The starting design is a 74-residue minibinder that lays its first two helices across a largely hydrophobic, helical face of its target, the bacterial transcriptional repressor SmtB.

Target sequence: MNINIDVESSSLAMAALASPVRLQILLWLLDPRAHFPRQRDGDLVDDGVCVGFITEKVGLSQPTVSSHMKKMSEAGLVTGKRIGNWMFYKPDRTRLEDLGLKLTCASQTDPEASNAGQLATETVS

Starting binder: QSAAANISPEQAEEFAGTMAEHREEMLNTPALRGLYEGARPFLIAAMRANPELRARLEEKLKEYPGFRRDVLDQ

Computed backbone of the complex, before any changes:
Amino acid sequence: MNINIDVESSSLAMAALASPVRLQILLWLLDPRAHFPRQRDGDLVDDGVCVGFITEKVGLSQPTVSSHMKKMSEAGLVTGKRIGNWMFYKPDRTRLEDLGLKLTCASQTDPEASNAGQLATETVS
Amino acid sequence: QSAAANISPEQAEEFAGTMAEHREEMLNTPALRGLYEGARPFLIAAMRANPELRARLEEKLKEYPGFRRDVLDQ
Repeated sequence: MNINIDVESSSLAMAALASPVRLQILLWLLDPRAHFPRQRDGDLVDDGVCVGFITEKVGLSQPTVSSHMKKMSEAGLVTGKRIGNWMFYKPDRTRLEDLGLKLTCASQTDPEASNAGQLATETVS
Repeated sequence: QSAAANISPEQAEEFAGTMAEHREEMLNTPALRGLYEGARPFLIAAMRANPELRARLEEKLKEYPGFRRDVLDQ
């Protein structure tokens, strides 16, 4: 059932997000026209950003960047596709939103606190 | 057990630091705002499962008062 998958999915996402480099790449992919030049192949939004542009912006080796992208893809944070000889990556916005809900649910244990008030959990600054 | 009980203290610390570093960007990005908001209760549960983690997070988050308040002050 989804409960067992939710625990494993949350652990994979946490591992993928425990990296300033990977979160920075993800932030760029979520607003790609602000961060990347126009591509000859593939649309930045509809098809995603080619790994070459991601590599150039990050400033690491392409095998290292590809390893980061694979980890994020395995965690469901991005999707990749091949156009010609190149991989293109875009964020999976629906998955990111679903993961946020799952993290909230996976951490809710309990309730006794829910009696008189869930003050700490309702007051978000 | 929950995913919060299964994360290593080192991974939780890195995750928290990453969230803290990008707090404003995540809050201003609709697709990531829910993830940031879920990170708070997740880290609280992880601290309950691993008391050593709280001391690590207090040190890690000294430079990030907004995120520190979101997680440590409940």

On binder helix 1, E14 rests on target A18, F15 on target M14 and L17, and T18, H22 and E25 along the stretch from target L23 to L27. On helix 2, A31 meets target R93, while L32, L35 and F42 cover leucine-rich ground that includes target L30, L96, L99 and L103. Every structure and binding verdict here comes from computation, and none from experiment. Each mutant is built on, and compared with, the best design so far, the incumbent. Residues belong to the binder unless marked as the target's.

What is your call on A31K: keep, cut or indifferent? Cut; predicted binding worsens. The lysine on helix 2 still lies against target R93 and adds a salt bridge to target E97. Placing a positive charge beside an arginine may cost more than the bridge repays.

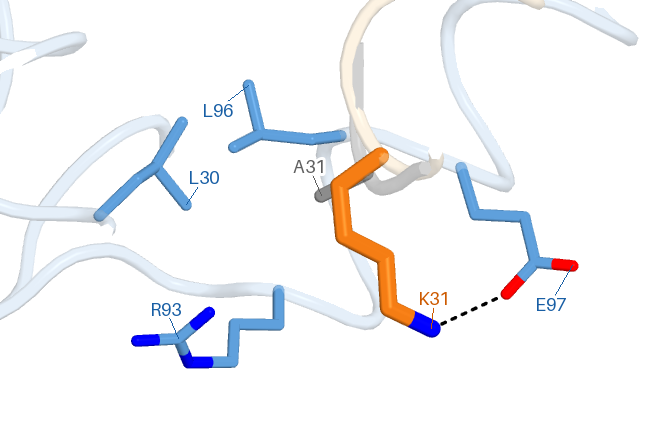
A31K beside target L30, R93, L96 and E97, with the old side chain in gray, the new one in orange and target residues in blue. The close-ups each come from a single predicted structure, whose polar contacts are dashed; the text counts only contacts that most of the models share.

What would you expect from E21K + G34L + L35R? Expect much weaker binding, with no reliable placement on the target. E21 and G34 only graze the target in the incumbent, whereas L35 nestles against target L17, L99 and G100. A charge in that oily site is the likeliest culprit, though it is not tested alone.

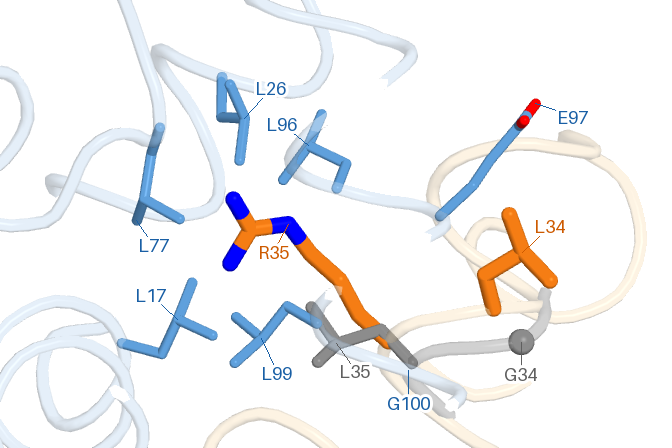
L35R and G34L, laid onto the earlier design's pose, near target L17, L96, L99 and G100.

Is A3L + I7L + G38F predicted to strengthen or weaken binding? To weaken it. Near the N-terminus, position 3 leaves target V7 and position 7 loses its light touch on target M14. F38 reaches target M14 and L103, but L35 comes away from target L17 and L99, so the ring may be displacing better packing.

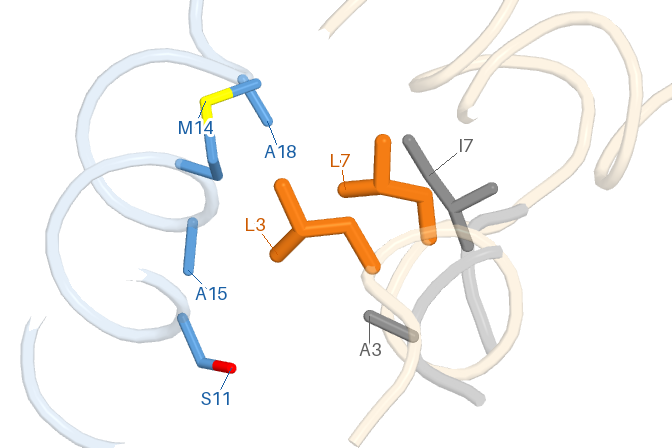
A3L and I7L near target S11, M14, A15 and A18, with the old binder laid onto the new pose.

Would A3S + M26A lose grip on the target? Yes, its modelled grip loosens greatly. The polar serine only brushes target V7, where alanine sits snugly, and shortening M26 on helix 1 ends a faint contact with target L23. Such small losses hardly explain the drop; the methionine may also support the binder's own fold.

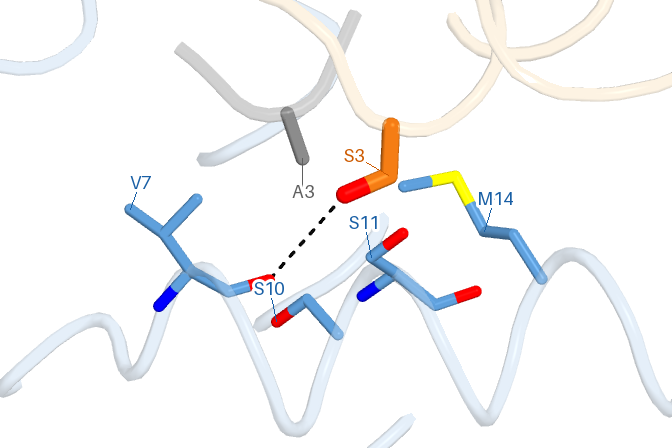
A3S beside target V7, S10, S11 and M14.

Is predicted binding lower or higher after E25H + F42I? Lower. H25 scarcely reaches target L27, and I42 keeps target L103 but lets go of target M14, which the longer phenylalanine also covers. New contacts at A31 and P41 apparently fail to compensate.

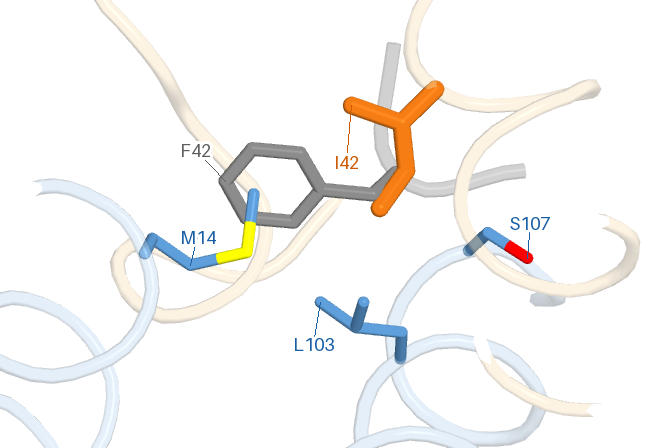
F42I with target M14, L103 and S107.

Could you say whether the binder attaches better after G38I + R40S + F42M? No, it is predicted to attach far less well, and no dependable pose emerges. R40 has no lasting target contact to lose. G38, however, lies close to target G100, L103 and T104, so a branched side chain may crowd that helix just as the neighbouring F42 ring is removed.

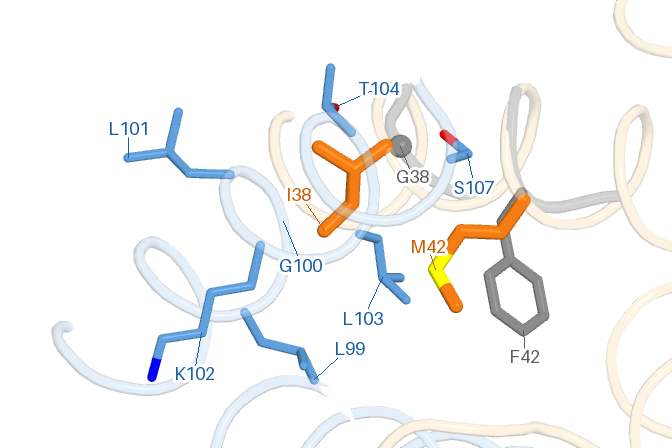
G38I and F42M, laid onto the earlier design's pose, along target L99 to T104 and S107.

Keep, cut or indifferent for F15Q + L32D? Cut; computed binding worsens sharply, and the complex cannot be placed with confidence. F15 normally covers target M14 and L17, and L32 fits among target L27, L30 and L96. Both become polar together, but an aspartate buried among leucines looks especially costly.

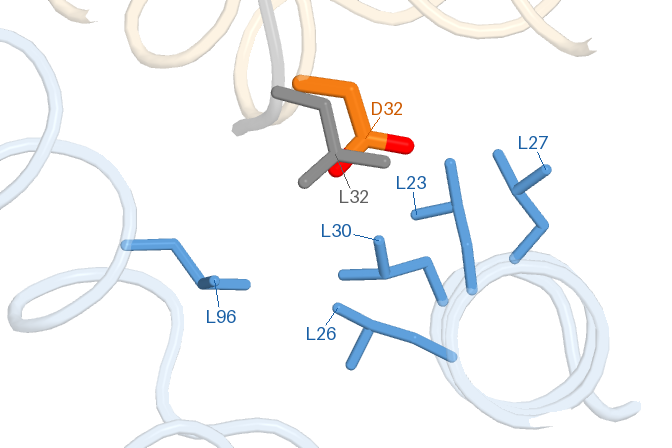
L32D, laid onto the earlier design's pose, among target L23, L26, L27, L30 and L96.

What should happen with S2Q + G34L? Expect stronger binding, probably. Position 2 skims target V7 either way, while L34 lies on target G100 and L101, a surface glycine hardly reaches. T18, E21 and P41 also gain contacts, though F15 leaves target L17. The leucine is a plausible contributor, but it is not isolated here, and both mutations pass into the new incumbent.

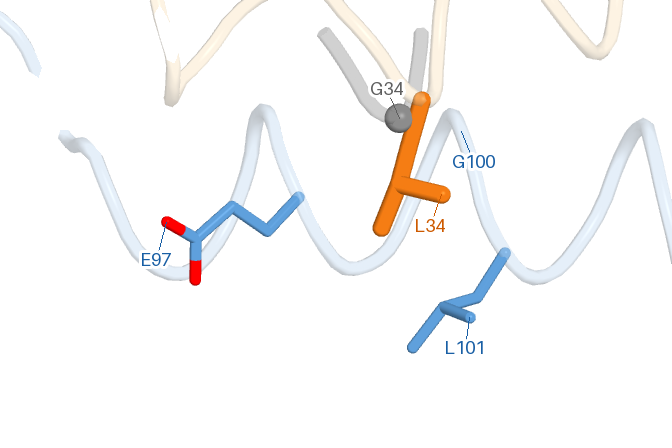
G34L beside target E97, G100 and L101.

Does E21K + L34G strengthen or weaken predicted binding? It weakens it. Restoring glycine gives up target L101, and K21 loses the glutamate's hold on target P20. The binder shifts, and T18 loses its hydrogen bond to the backbone of target S19. Either mutation could be responsible.

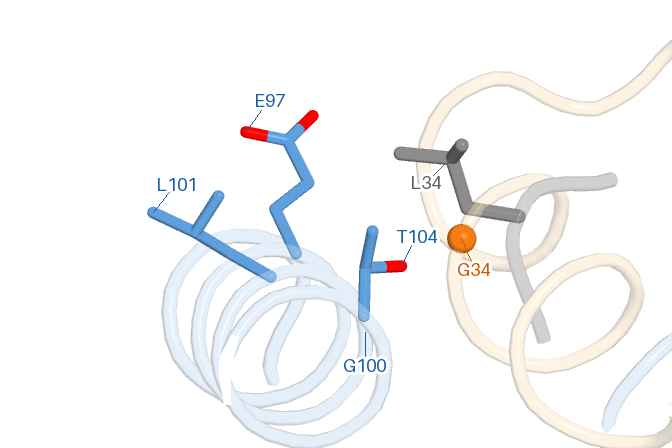
L34G near target E97, G100, L101 and T104.

If Q2T + E21K + P41A were made, would the grip loosen? No, it is predicted to tighten, and this mutant becomes the incumbent. K21 now rests on target P20, so lysine is tolerated there. T2 and A41 only brush target A106 and S107, respectively. The new packing comes from elsewhere, with I7 on target M14 and both F15 and T18 on target L17, which suggests a subtle reseating that no one mutation can claim.

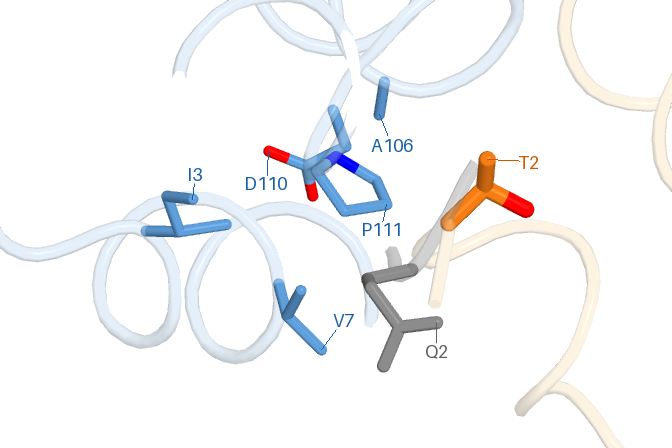
Q2T near target I3, V7, A106, D110 and P111.

After E14T + A31V, is modelled binding lower or higher? Lower. T14 sits more firmly on target A18, and V31 adds target L30 and E97 to its contact with target R93, while T29 loses target L30. The contacts do not explain the loss, although both new side chains branch at the beta carbon, which helices tend to disfavor.

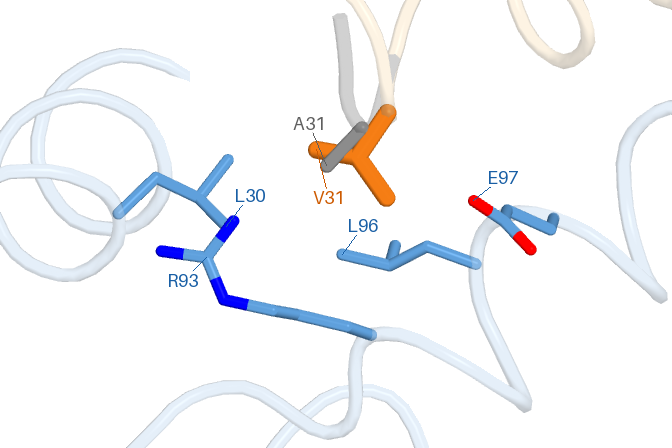
A31V among target L30, R93, L96 and E97.

Does the binder attach better with L61F? No, it is predicted to attach less well. Position 61, on helix 3, makes no sustained target contact with either side chain. Yet K21 leaves target P20, and H22 loses its hydrogen bond to that residue's backbone, so the larger ring may act through the binder's internal packing.

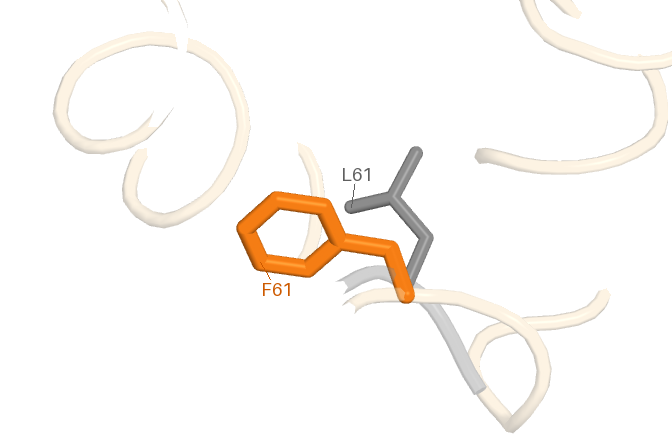
L61F, with no target residue close enough to be drawn.

What is your verdict on L34Y + G38F? Cut; predicted binding falls steeply, leaving no trustworthy pose. The incumbent's L34 lies on target E97 and L101, and G38 just touches the same target helix. Aromatic rings a turn apart may be too bulky there, and every mutant that has filled position 38 has lost, though always in company with other mutations.

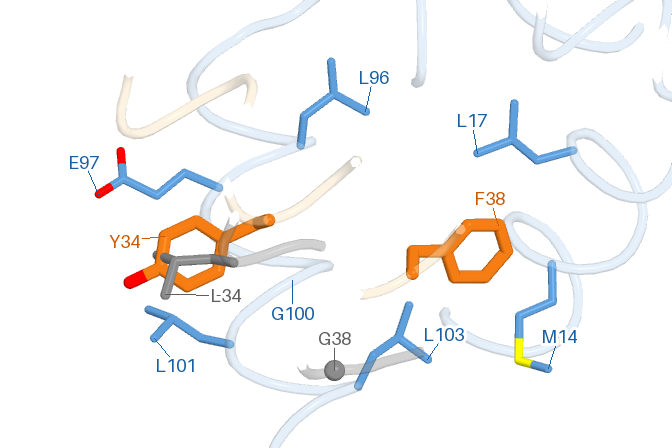
L34Y and G38F near target M14, L17, E97, G100, L101 and L103.

And what would you expect from L34G alone? Expect roughly unchanged binding, so the incumbent keeps its leucine. Glycine gives up target E97 and L101 and merely grazes target G100. In this background the leucine's packing seems dispensable, a reason not to overcredit it for the earlier gain.

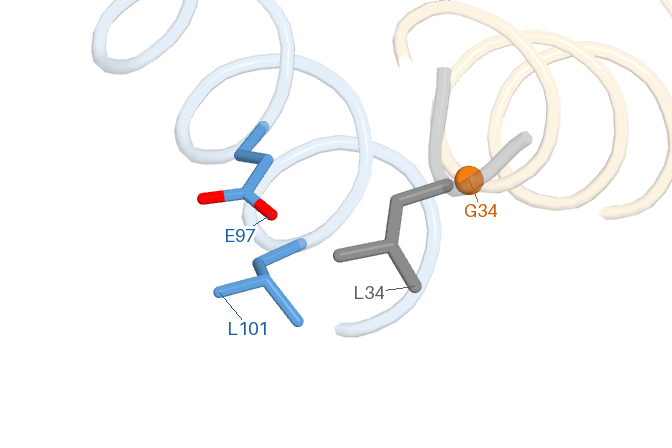
L34G beside target E97 and L101.

Is Q11H + L32Y predicted to strengthen binding or weaken it? To weaken it greatly. H11 picks up only faint contact with target A15 and A18. Y32 hydrogen bonds to the backbone of target L27 but loses target L96, while T18 and K21 lose their holds on target L17, S19 and P20. Tyrosine may fit this leucine cluster poorly enough to unsettle helix 1.

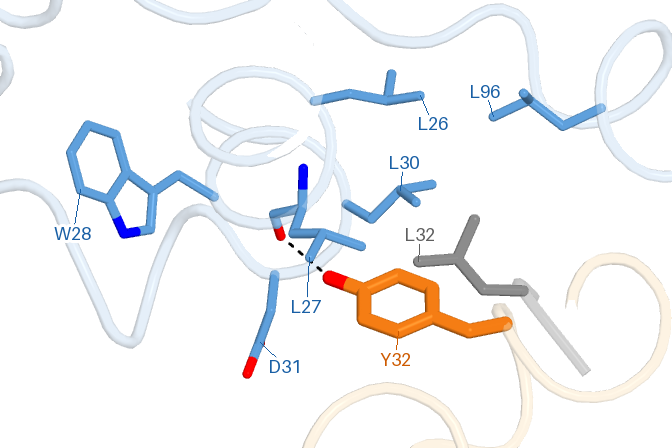
L32Y among target L26, L27, W28, L30, D31 and L96.

Would E14I + L61F lose its hold on the target? No, the computed hold tightens, and both mutations join the incumbent. Where glutamate only brushes target A18, isoleucine lies on target M14 and A15. The pose shifts, taking F15 from target L17 to target S10, S11 and L103, while F61 stays clear of the target. Since L61F alone loses, the hydrophobic residue at 14 probably drives the gain, though the pair may cooperate.

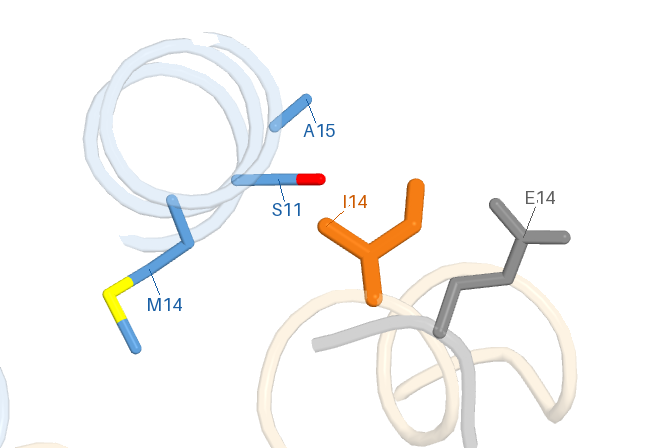
E14I against target S11, M14 and A15, with the old binder laid onto the new pose.

Is predicted binding lower or higher after F15H? Higher, and the histidine is carried forward. It gives up target L103 but preserves the packing on target S10, S11 and M14 and adds a hydrogen bond to target S10. I7 and Q11 also settle onto target V7. Now that this position faces serines, a ring that can hydrogen bond appears to suit it better.

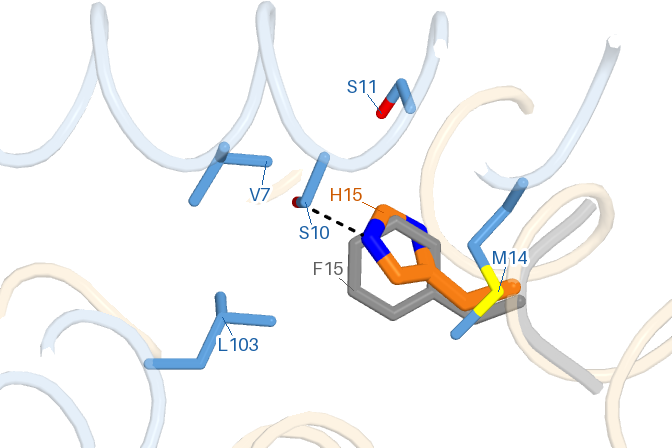
F15H among target V7, S10, S11, M14 and L103.

Could you say whether I14V + A39Y attaches better? No, it is predicted to attach much less well. Y39 on helix 2 presses onto target M14 and L103, which alanine scarcely touches, while V14 moves from target S11, M14 and A15 to target A18. In the shifted pose, H15 loses its hydrogen bond, and I7 and Q11 leave target V7. The shorter valine, the bulky tyrosine or both may undo the seating of helix 1.

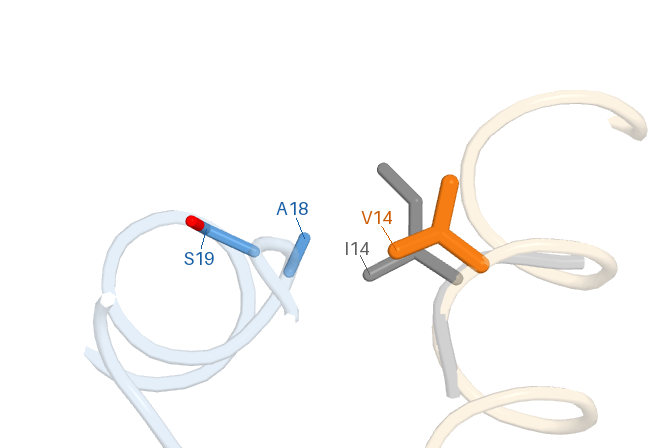
I14V near target A18 and S19, with the old binder laid onto the new pose.

The best design is therefore the one completed by F15H. It carries S2T + E14I + F15H + E21K + G34L + P41A + L61F relative to the start, and is predicted to bind far better, with a confidently modelled interface.

Final binder: QTAAANISPEQAEIHAGTMAKHREEMLNTPALRLLYEGARAFLIAAMRANPELRARLEEKFKEYPGFRRDVLDQ

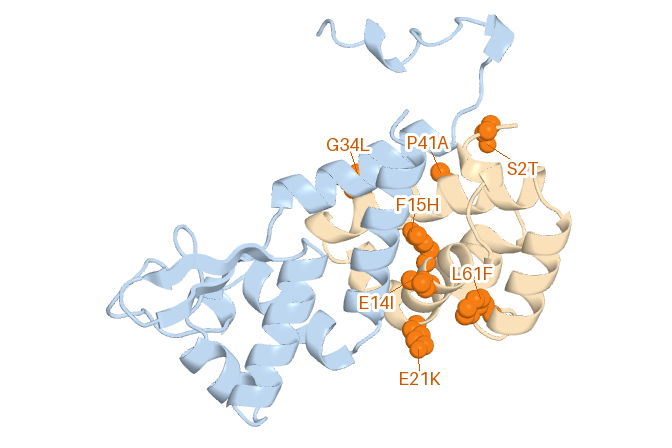
The whole final complex, with the target in pale blue, the binder in pale orange and side chains that differ from the start as orange spheres.

So what does this target want? On helix 1, the predictions favor a hydrophobic isoleucine at 14 against target M14 and A15 and, in the pose that accompanies it, a histidine at 15 bonding to target S10. T18 and H22 continue that face with hydrogen bonds to the target backbone at M14, L17 and A18. On helix 2, they favor leucine at 32 against target L26 and L96, leucine at 35 against target M14 and L99, and phenylalanine at 42 spanning target V7, L103, A106 and S107, although the evidence for these comes from combined mutations. Position 34 accepts leucine or glycine, while 31, 38 and 39 seem best left small.

The predictions argue against charge at 32 or 35, bulk that crowds helix 2 against the target, and trimming M26 or F42. They also caution against judging a mutation by its own contacts, since a new salt bridge or extra packing can accompany weaker predicted binding.